Q: What is the target, and where does the binder sit on it?

The target sequence is: MSPTFSIAHCDLVSDLLQQLLEGNSDTHLIVCATRSEFLVQLTAAIRLQRADPDTAASHGLLTKTIGLLARSSKTRLAFCPSLESLRAYLAILGPAVGVATEDGSLSHGRQLLVVLDMMALHVTTSEFSAQGLSRTLASAVEASSRVGMDLRLYECMNALDPSSSVRGSKLWDTSIPLLNGSVRMRSDQSTWGGRGVTVKRVAERWFESDHTH

The starting binder sequence is: GDDDEEQLLEMYLYFLMMLLMFPDDDDPLDLDDKLEEYEEEMPDFKLSKEVKKIFREIDKEAKAYLKENGIKDTKKKYAAAFREILMEYMKNS

This is the structural model for those sequences.
């Protein structure tokens, strides 16, 4: 069966991690950040949720039984803090990551490869362009197909600065140049090409957007 | 206080992160090693002496719980016990 490729929305890494841990799919989560950067974001996200007096504490990570964590964690975590490391990791990702059950049974159709903040990872590079994103997206699609896992992309906000324009779901609507090397022009589209495309438009070559995830 | 509660939360999230990175590793977790690793990775988040004392108390209680109930001391089972005891601390503080 062919894997599905989708874009999903979740603003806070705390909520994302909670829903993945509570899900019944074997999940491989690739975080496009260092461990310390992710911990800072996770802590900040939980602080935001605890500061809101109108919501029950979003302490699912704190209030759920440890059974999800200790006995049969179905979620694995990897960190790729640079574009080069992400591409290298995707290139070597093998079927072993998809074999989660210890009883020898095959896990099918419920295995999930998640990449967090793939688009944000490109923003500061010369590859924040249709060309550069297409390389990384194609690599992710190829890796998920190779391991037989559904592929899902998330872009979470910066919990320390929720208004940031270089993080979060708003990146999908960002207009980018067609070719690599335009980062020095920054907020500008290339005048010789005359056009940009949205990040979302580039990804839609392979991915379906799903506003309900 | 509230600063101590926040540091307890941060260290628990660090344990969760470490568990998810190495889900197949059943070796026991050494709390003192993990406290040192946390402070090396998170230089802006130094743990107070009181927080470290609380963590060491929880560590002792978690290991006692595993032993008293005949539960093998693995990372996953230790982390489960640790979390339950930590949540009780946070309720009562």
């Amino acid at each position: 069966m062919s894997p599905t490729f989708s874009i999903a929305h979740c603003d806070l890494v705390s909520d994302l991690l909670q829903q993945l841990l509570e899900g019944n799919s074997d999940t491989h989560l690739i975080v496009c950040a260092t461990r310390s950067e992710f911990l800072v974001q996770l802590t900040a996200a939980i602080r935001l949720q605890r500061a809101d007096p109108d919501t029950a504490a979003s302490h699912g990570l704190l209030t759920k039984t440890i059974g999800l964590l200790a006995r049969s964690s179905k979620t694995r975590l990897a960190f790729c803090p640079s574009l080069e490391s992400l591409r290298a990791y995707l290139a070597i990702l093998g079927p072993a990551v998809g074999v989660a059950t210890e009883d020898g049974s095959l896990s099918h159709g419920r295995q999930l490869l998640v990449v967090l903040d793939m688009m944000a990872l490109h923003v500061t590079t010369s590859e924040f362009s249709a060309q550069g994103l297409s390389r990384t997206l194609a690599s992710a699609v190829e890796a998920s197909s190779r391991v037989g896992m559904d592929l899902r992309l998330y872009e979470c906000m910066n919990a320390l600065d929720p208004s940031s324009s270089v993080r979060g779901s708003k990146l999908w609507d960002t207009s980018i140049p067609l070719l690599n090397g335009s980062v020095r022009m920054r907020s500008d589209q290339s005048t010789w090409g005359g056009r940009g495309v949205t990040v979302k438009r580039v990804a839609e070559r392979w991915f379906e957007s799903d506003h309900t995830h | 206080g509230d600063d101590d509660e926040e540091q307890l939360l941060e260290m628990y999230l660090y344990f969760l992160m470490m568990l998810l990175m190495f889900p197949d590793d059943d070796d026991p977790l050494d709390l003192d090693d993990k406290l040192e690793e946390y402070e090396e990775e998170m230089p802006d988040f130094k743990l107070s002496k009181e927080v470290k004392k609380i963590f060491r108390e929880i560590d002792k209680e978690a290991k006692a719980y595993l032993k008293e109930n005949g539960i093998k001391d693995t990372k996953k089972k230790y982390a489960a016990a640790f979390r339950e005891i930590l949540m009780e601390y946070m309720k009562n503080s």

A: The target is Elongator complex protein 5 from Eurotiales, or possibly one domain of it. The site is a largely hydrophobic surface of helices and strands, bordered by arginines. The 93-residue minibinder lays helix 1 across it, supported by loops and helices 2 and 4. Nothing here has been assayed: the structures and all effects on binding are a model's predictions.

Q: Each trial edits the incumbent, the best binder so far. What comes of Leu9 to Ala, Met21 to Gly and Glu41 to Phe?

A: The modelled interface deteriorates, and no reliable pose emerges. In helix 1, Leu9 rests against target Ile46 and Leu62, and Met21 against target Arg35, Leu77 and Phe79. Glu41, in helix 2, forms a salt bridge with target Arg35. The edits probably sacrifice both packing and charge pairing.

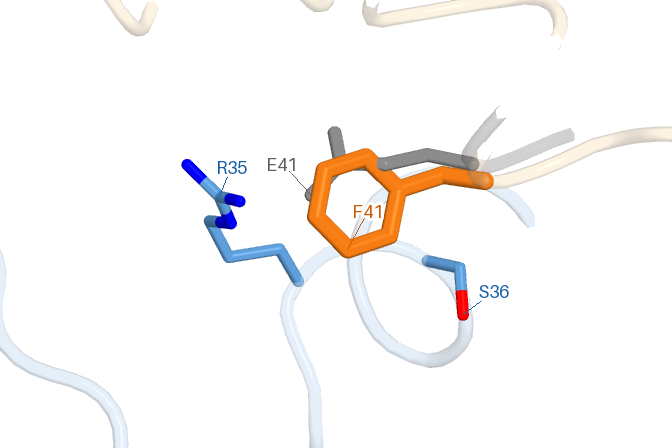
Glu41 to Phe, overlaid on the incumbent's pose near target Arg35 and Ser36, with the old side chain gray, the new orange and target residues blue. In every panel, a dashed line is a polar contact in that particular model; the text counts only contacts that most of the models share.

Q: What about Asp24 to Glu, Glu41 to Phe, Met42 to Leu and Lys77 to Ala?

A: These make the modelled interface deteriorate, leaving the binder's placement uncertain. In the incumbent's loops, Asp24 pairs with target Arg76, and Met42 lies against target Ser36 and Leu39. Binder Lys77 has no steady partner. Phenylalanine cannot replace Glu41's salt bridge, though the other edits may also matter.

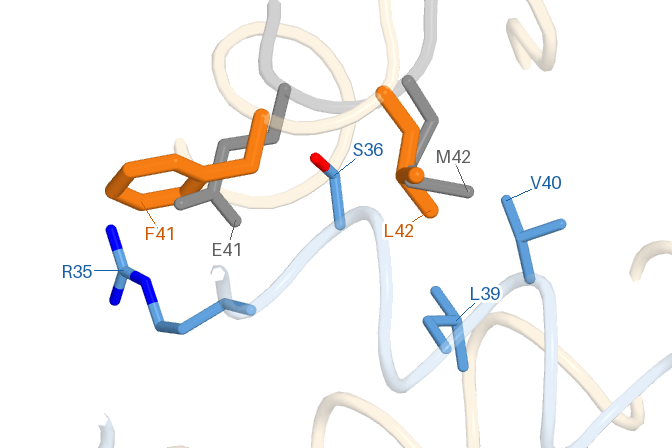
Met42 to Leu and Glu41 to Phe, overlaid on the incumbent's pose near target Arg35, Ser36 and Leu39.

Q: And Met17 to Val, Leu20 to Val and Glu84 to Asp?

A: Again the modelled interface deteriorates, with no dependable pose. From helix 1, Met17 reaches target Arg35, Leu39 and Phe79, while Leu20 nestles among target leucines and forms a backbone hydrogen bond with target Leu77. Glu84 only grazes the target. Short, beta-branched valines may reach less far and weaken the helix.

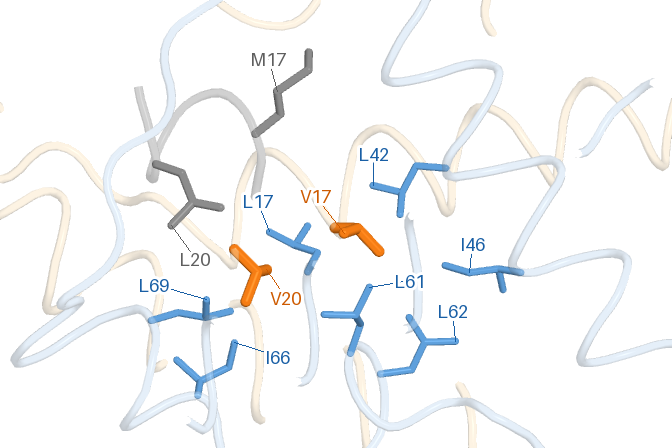
Leu20 to Val and Met17 to Val, overlaid on the incumbent's pose, with target Leu17, Leu42 and Ile46.

Q: How do Tyr14 to Leu and Ala80 to Leu fare?

A: The modelled interface deteriorates, and the binder cannot be placed with confidence. Tyr14 in helix 1 covers target Leu39, whereas Ala80 in helix 4 has no lasting contact. Either the lost ring or the added bulk could be responsible.

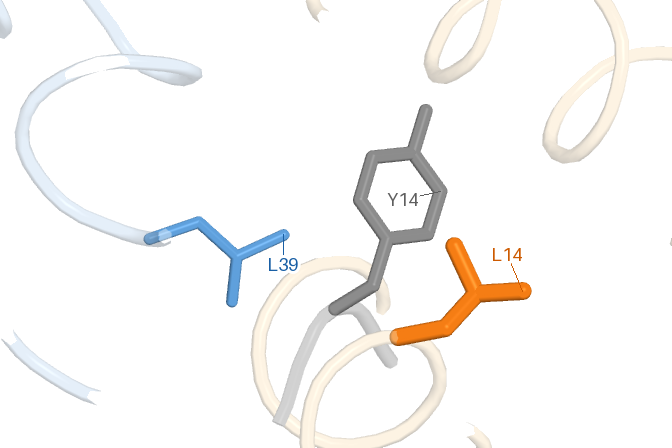
Tyr14 to Leu beside target Leu39.

Q: What follows from Glu6 to Asp, Asp24 to Lys and Lys77 to Trp?

A: The modelled interface deteriorates here too, without a settled pose. The incumbent's Glu6 and Asp24 pair with target Arg47 and Arg76, respectively. Shortening one acid and reversing the other's charge plausibly disrupts those attractions.

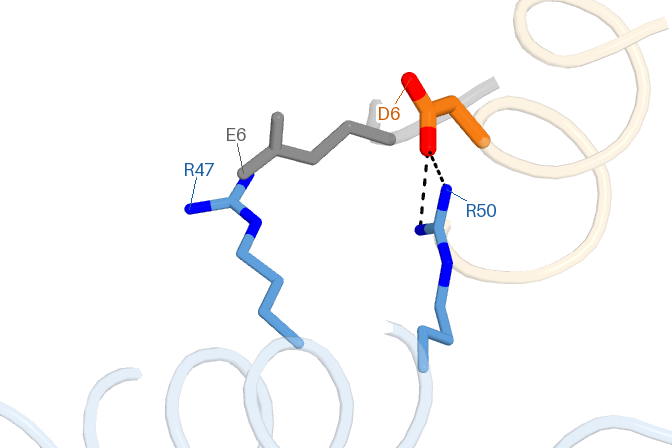
Glu6 to Asp near target Arg47 and Arg50.

Q: What about Leu19 to Ile and Arg83 to Glu?

A: The modelled interface improves, and both edits are carried forward. Ile19 brushes target Leu69, where leucine had no steady contact. In helix 4, position 83 keeps its packing against target Ile66, but its hydrogen bonding moves from the backbone of target Leu62 and Thr63 to that of Ile66. An acid may suit this spot, since exposed backbone amides can donate hydrogen bonds to it.

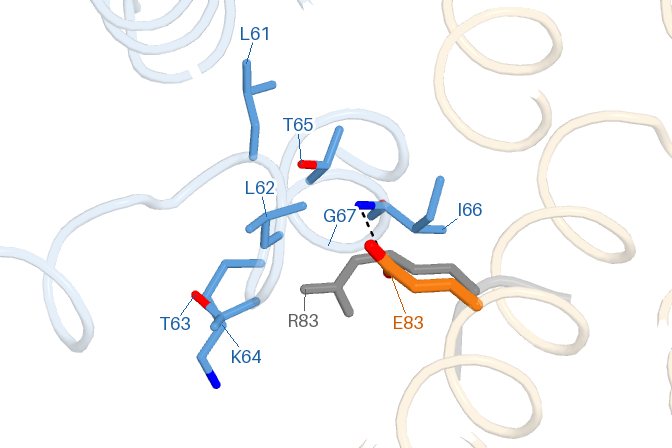
Arg83 to Glu near target Leu62, Thr63 and Ile66.

Q: And Gln7 to Met, Glu10 to Pro, Phe45 to Glu and Glu83 to Phe?

A: Together they improve the modelled interface and join the incumbent. Phe83 lies against target Thr65 and Leu69, and binder Glu5, Glu6 and Leu9 gain contacts. Yet Pro10 gives up a salt bridge to target Arg47, Glu45 loses the old ring's contact with target Val40, and Met7 has no steady partner. The new packing may outweigh those losses and proline's usual cost in a helix.

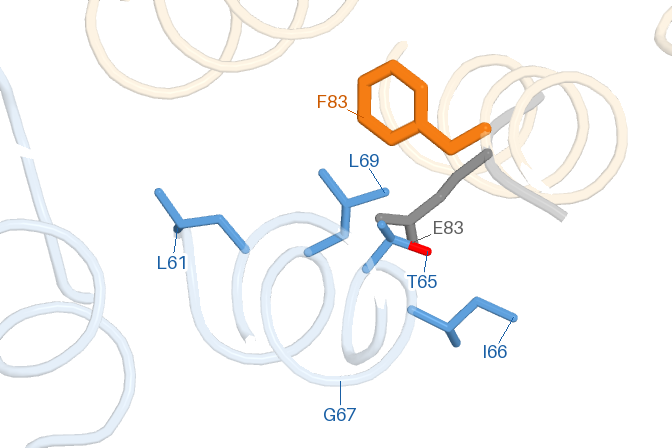
Glu83 to Phe near target Thr65, Ile66 and Leu69.

Q: What happens with Leu20 to Asn and Met42 to Leu?

A: The modelled interface deteriorates sharply, and no trustworthy pose remains. Asparagine would put a polar amide where Leu20 meets target Leu17, Leu21 and Leu77, a likely mismatch. Changing Met42 could also disturb the fit against target Ser36 and Leu39.

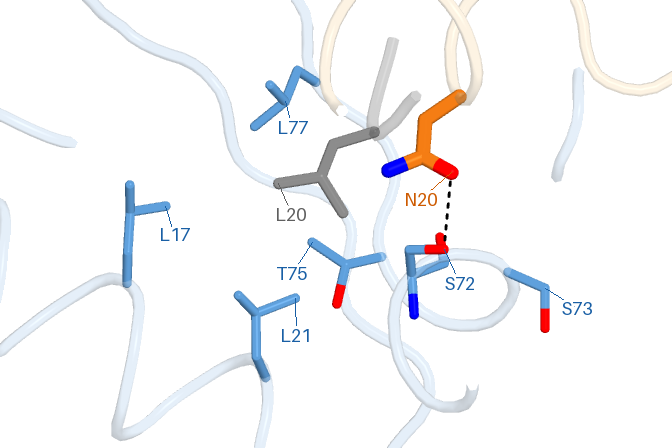
Leu20 to Asn among target Leu17, Leu21 and Leu77.

Q: How about Glu6 to Lys and Met21 to Trp?

A: This pair makes the modelled interface deteriorate badly, leaving the pose unresolved. Lysine would face target Arg47 with a like charge in place of a salt bridge. Tryptophan may be too bulky for Met21's place by target Leu77 and Phe79.

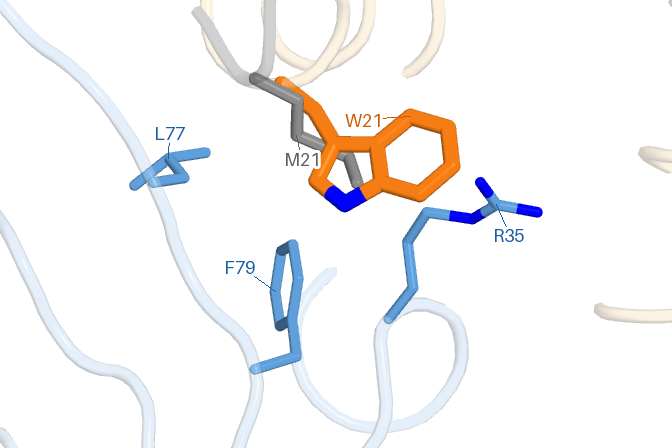
Met21 to Trp near target Arg35, Leu77 and Phe79.

Q: And Leu9 to Ala, Met21 to Glu and Pro23 to Gln?

A: The modelled interface deteriorates. Ala9 keeps target Leu62 but loses target Thr43 and Ile46. Glu21 forms a salt bridge with target Arg35 while letting go of target Leu77, and Gln23 only skims target Arg76, where the loop's proline sat firmly. The added charge pairing apparently fails to repay the lost packing.

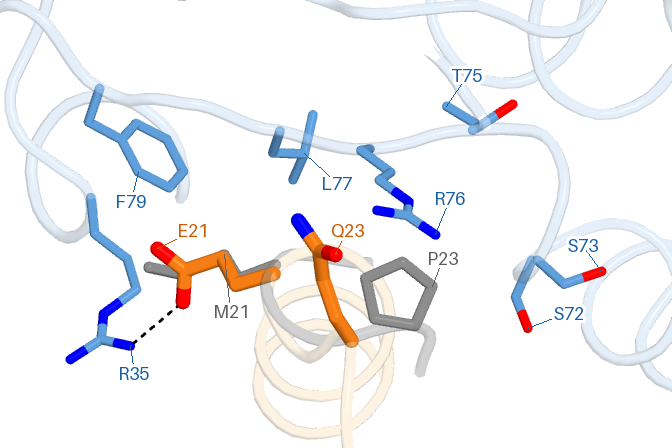
Met21 to Glu and Pro23 to Gln near target Arg35, Arg76 and Phe79.

Q: What do Glu6 to Val, Tyr14 to Gln, Ala79 to Leu and Phe83 to Ser do?

A: With these, the modelled interface deteriorates greatly and no clear pose appears. They remove the acid facing target Arg47, the ring on target Leu39, and the ring on target Thr65 and Leu69. Those losses seem likelier causes than enlarging Ala79, which hardly meets the target.

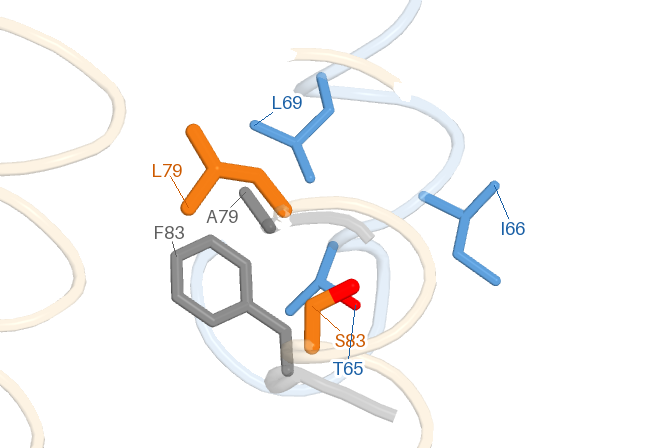
Phe83 to Ser and Ala79 to Leu, overlaid on the incumbent's pose near target Thr65, Ile66 and Leu69.

Q: What about Tyr12 to Trp and Met21 to Asp?

A: The modelled interface deteriorates markedly, and the binder shifts. Trp12 meets target Leu62 and Ile66 but lacks tyrosine's hydrogen bond to the backbone of target Leu61. Asp21 pairs with target Arg35 but abandons target Leu77 and Phe79, again suggesting that charge substitutes poorly for hydrophobic contact here.

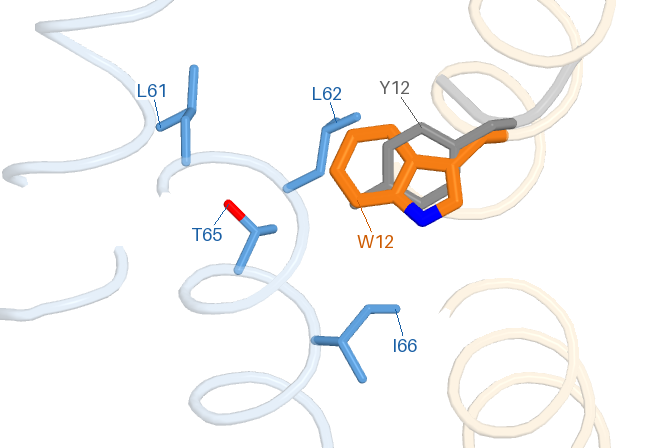
Tyr12 to Trp near target Leu61, Leu62 and Ile66.

Q: And Asp2 to Glu, Glu5 to Ser, Leu13 to Glu and Glu41 to Ala?

A: The modelled interface deteriorates severely, with no reliable placement. Leu13, midway along helix 1, sits against target Leu42, Thr43 and Ile46, where burying a charge is probably costly. The edits also remove acids paired with target Arg50 and Arg35. Binder Asp2 has no regular contact to lose.

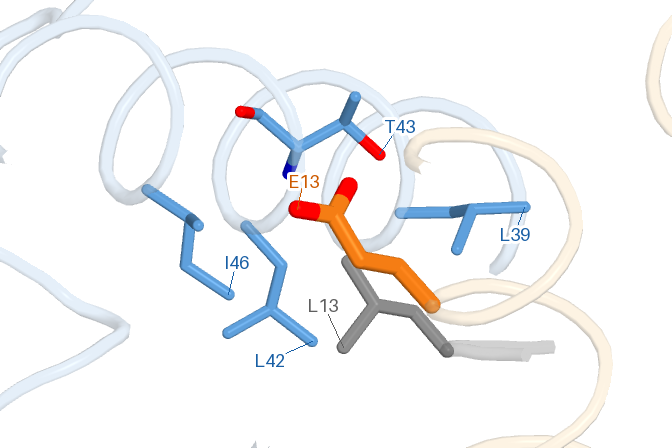
Leu13 to Glu, overlaid on the incumbent's pose near target Leu42, Thr43 and Ile46.

Q: How do Leu8 to Met, Tyr12 to Met and Ala79 to Leu fare?

A: The modelled interface improves, so all three enter the incumbent. Met12 retains target Leu62 but drops tyrosine's other contacts, Met8 has no steady partner, and position 79 still only grazes target Leu69. Elsewhere, binder Tyr14 gains target Arg35, while binder Met17 and Leu20 trade some partners. These mixed changes do not clearly explain the gain.

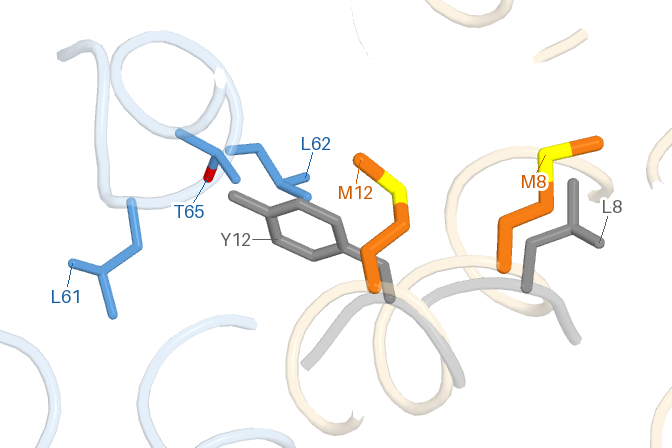
Tyr12 to Met and Leu8 to Met near target Leu61, Leu62 and Thr65.

Q: What comes of Leu20 to Val, Glu41 to Asn, Glu45 to Asp and Lys77 to Met?

A: They make the modelled interface deteriorate steeply, and the pose becomes uncertain. Valine may underfill Leu20's place against target Leu21, Thr75 and Leu77. In this incumbent, Glu41 and Glu45 pair with target Arg35 and Arg47, so neutralizing one and shortening the other could add to the cost.

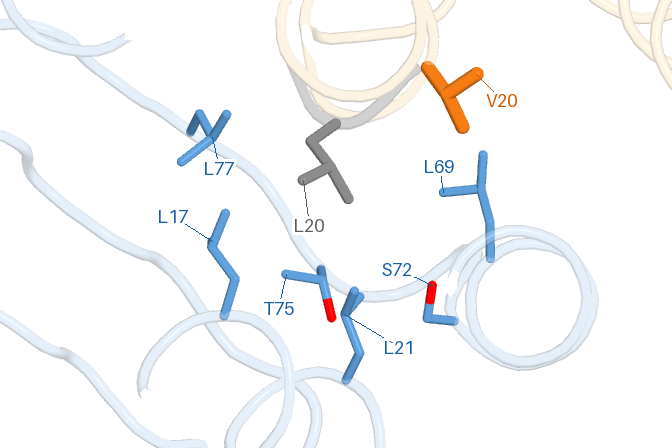
Leu20 to Val near target Leu21, Thr75 and Leu77.

Q: What about Glu5 to Asp and Phe83 to Tyr?

A: The modelled interface deteriorates sharply, and the pose moves. Asp5 scarcely reaches target Arg50, losing the salt bridge. Tyr83 leaves target Thr65, Ile66 and Leu69 for target Gly67 and Ala70. Both edits look conservative, but a shorter reach or an added hydroxyl may be enough to upset the fit.

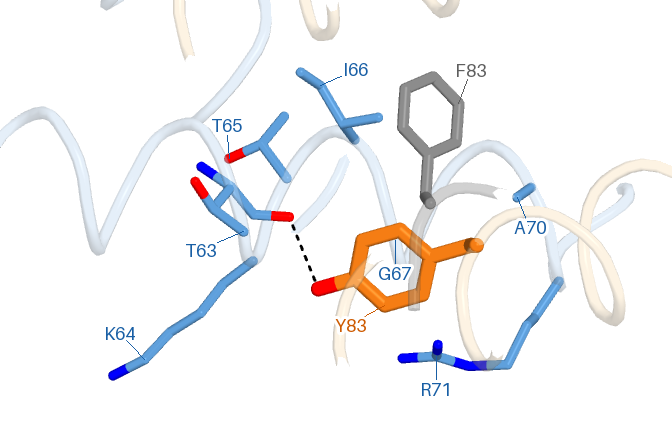
Phe83 to Tyr near target Thr65, Ile66, Gly67 and Ala70.

Q: And Met12 to Arg, Leu20 to Tyr, Glu45 to Lys and Lys76 to Ile?

A: Here the modelled interface deteriorates greatly, with no convincing pose. Arg12 would bring charge to target Leu62, Tyr20 might crowd the space by target Leu77, and Lys45 could repel target Arg47. Binder Lys76 makes only glancing contacts beforehand.

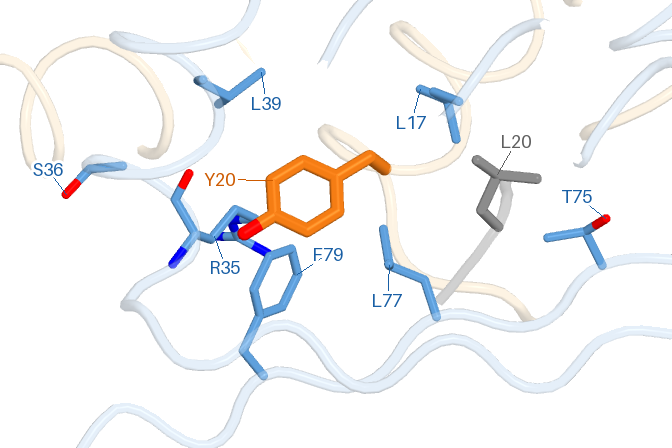
Leu20 to Tyr, overlaid on the incumbent's pose near target Leu17, Thr75 and Leu77.

Q: What happens with Pro10 to Leu and Phe83 to Ala?

A: By a wide margin, the modelled interface deteriorates. Leu10 settles against target Thr43, but Ala83 merely brushes target Ile66 and Ala70. Binder Leu9 and Leu13 lose target Ile46, and Met12 loses target Leu62. Removing the ring or replacing proline may change how helix 1 sits.

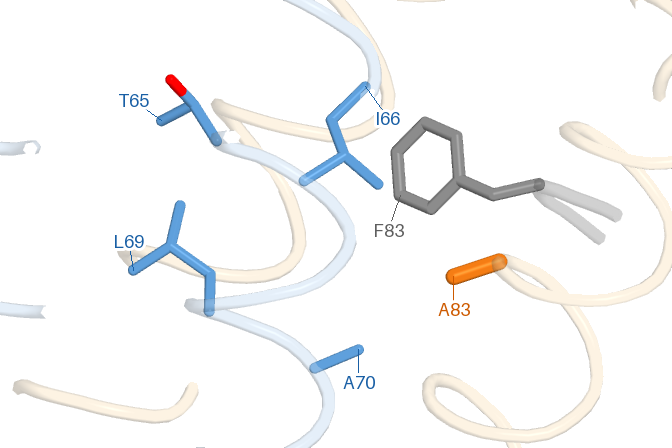
Phe83 to Ala near target Thr65, Ile66 and Leu69.

Q: Which design is best overall?

A: The incumbent, whose modelled interface is confidently predicted and improves greatly on the start. It carries Gln7 to Met, Leu8 to Met, Glu10 to Pro, Tyr12 to Met, Leu19 to Ile, Phe45 to Glu, Ala79 to Leu and, by way of glutamate, Arg83 to Phe.

Its sequence is: GDDDEEMMLPMMLYFLMMILMFPDDDDPLDLDDKLEEYEEEMPDEKLSKEVKKIFREIDKEAKAYLKENGIKDTKKKYLAAFFEILMEYMKNS

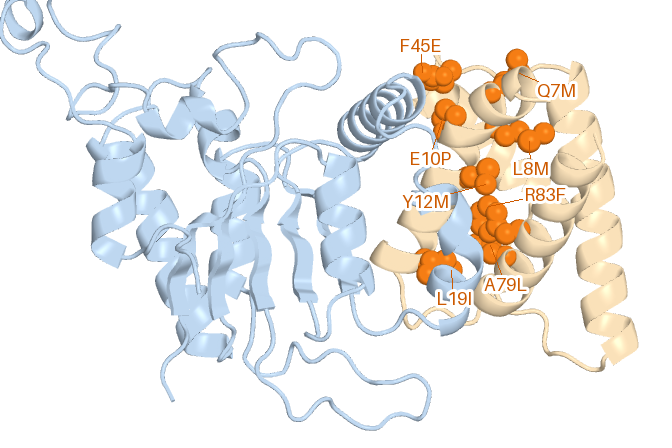
The whole final complex, with the target pale blue, the binder pale orange and side chains differing from the start as orange spheres.

Q: So what does this target want from a binder?

A: Every trial combines edits, so individual preferences are inferences. The predictions favor a hydrophobic face on helix 1: Leu9 and Leu13 on target Ile46, Met12 on target Leu62, Tyr14 and Met17 on target Leu39, and Leu20 and Met21 on target Leu77, with Leu20 also bonding to its backbone. On helix 4, they favor phenylalanine at 83, against target Thr65, Ile66 and Leu69.

Around that core, they favor acids facing the target's arginines: Glu5 and Glu6 at target Arg50, Glu6 and Glu45 at target Arg47, Asp24 at target Arg76, and Glu41 at target Arg35. They disfavor removing, shortening or reversing those acids, putting charge into the hydrophobic face, and replacing Leu20, Met21 or Phe83 with smaller, bulkier or more polar side chains.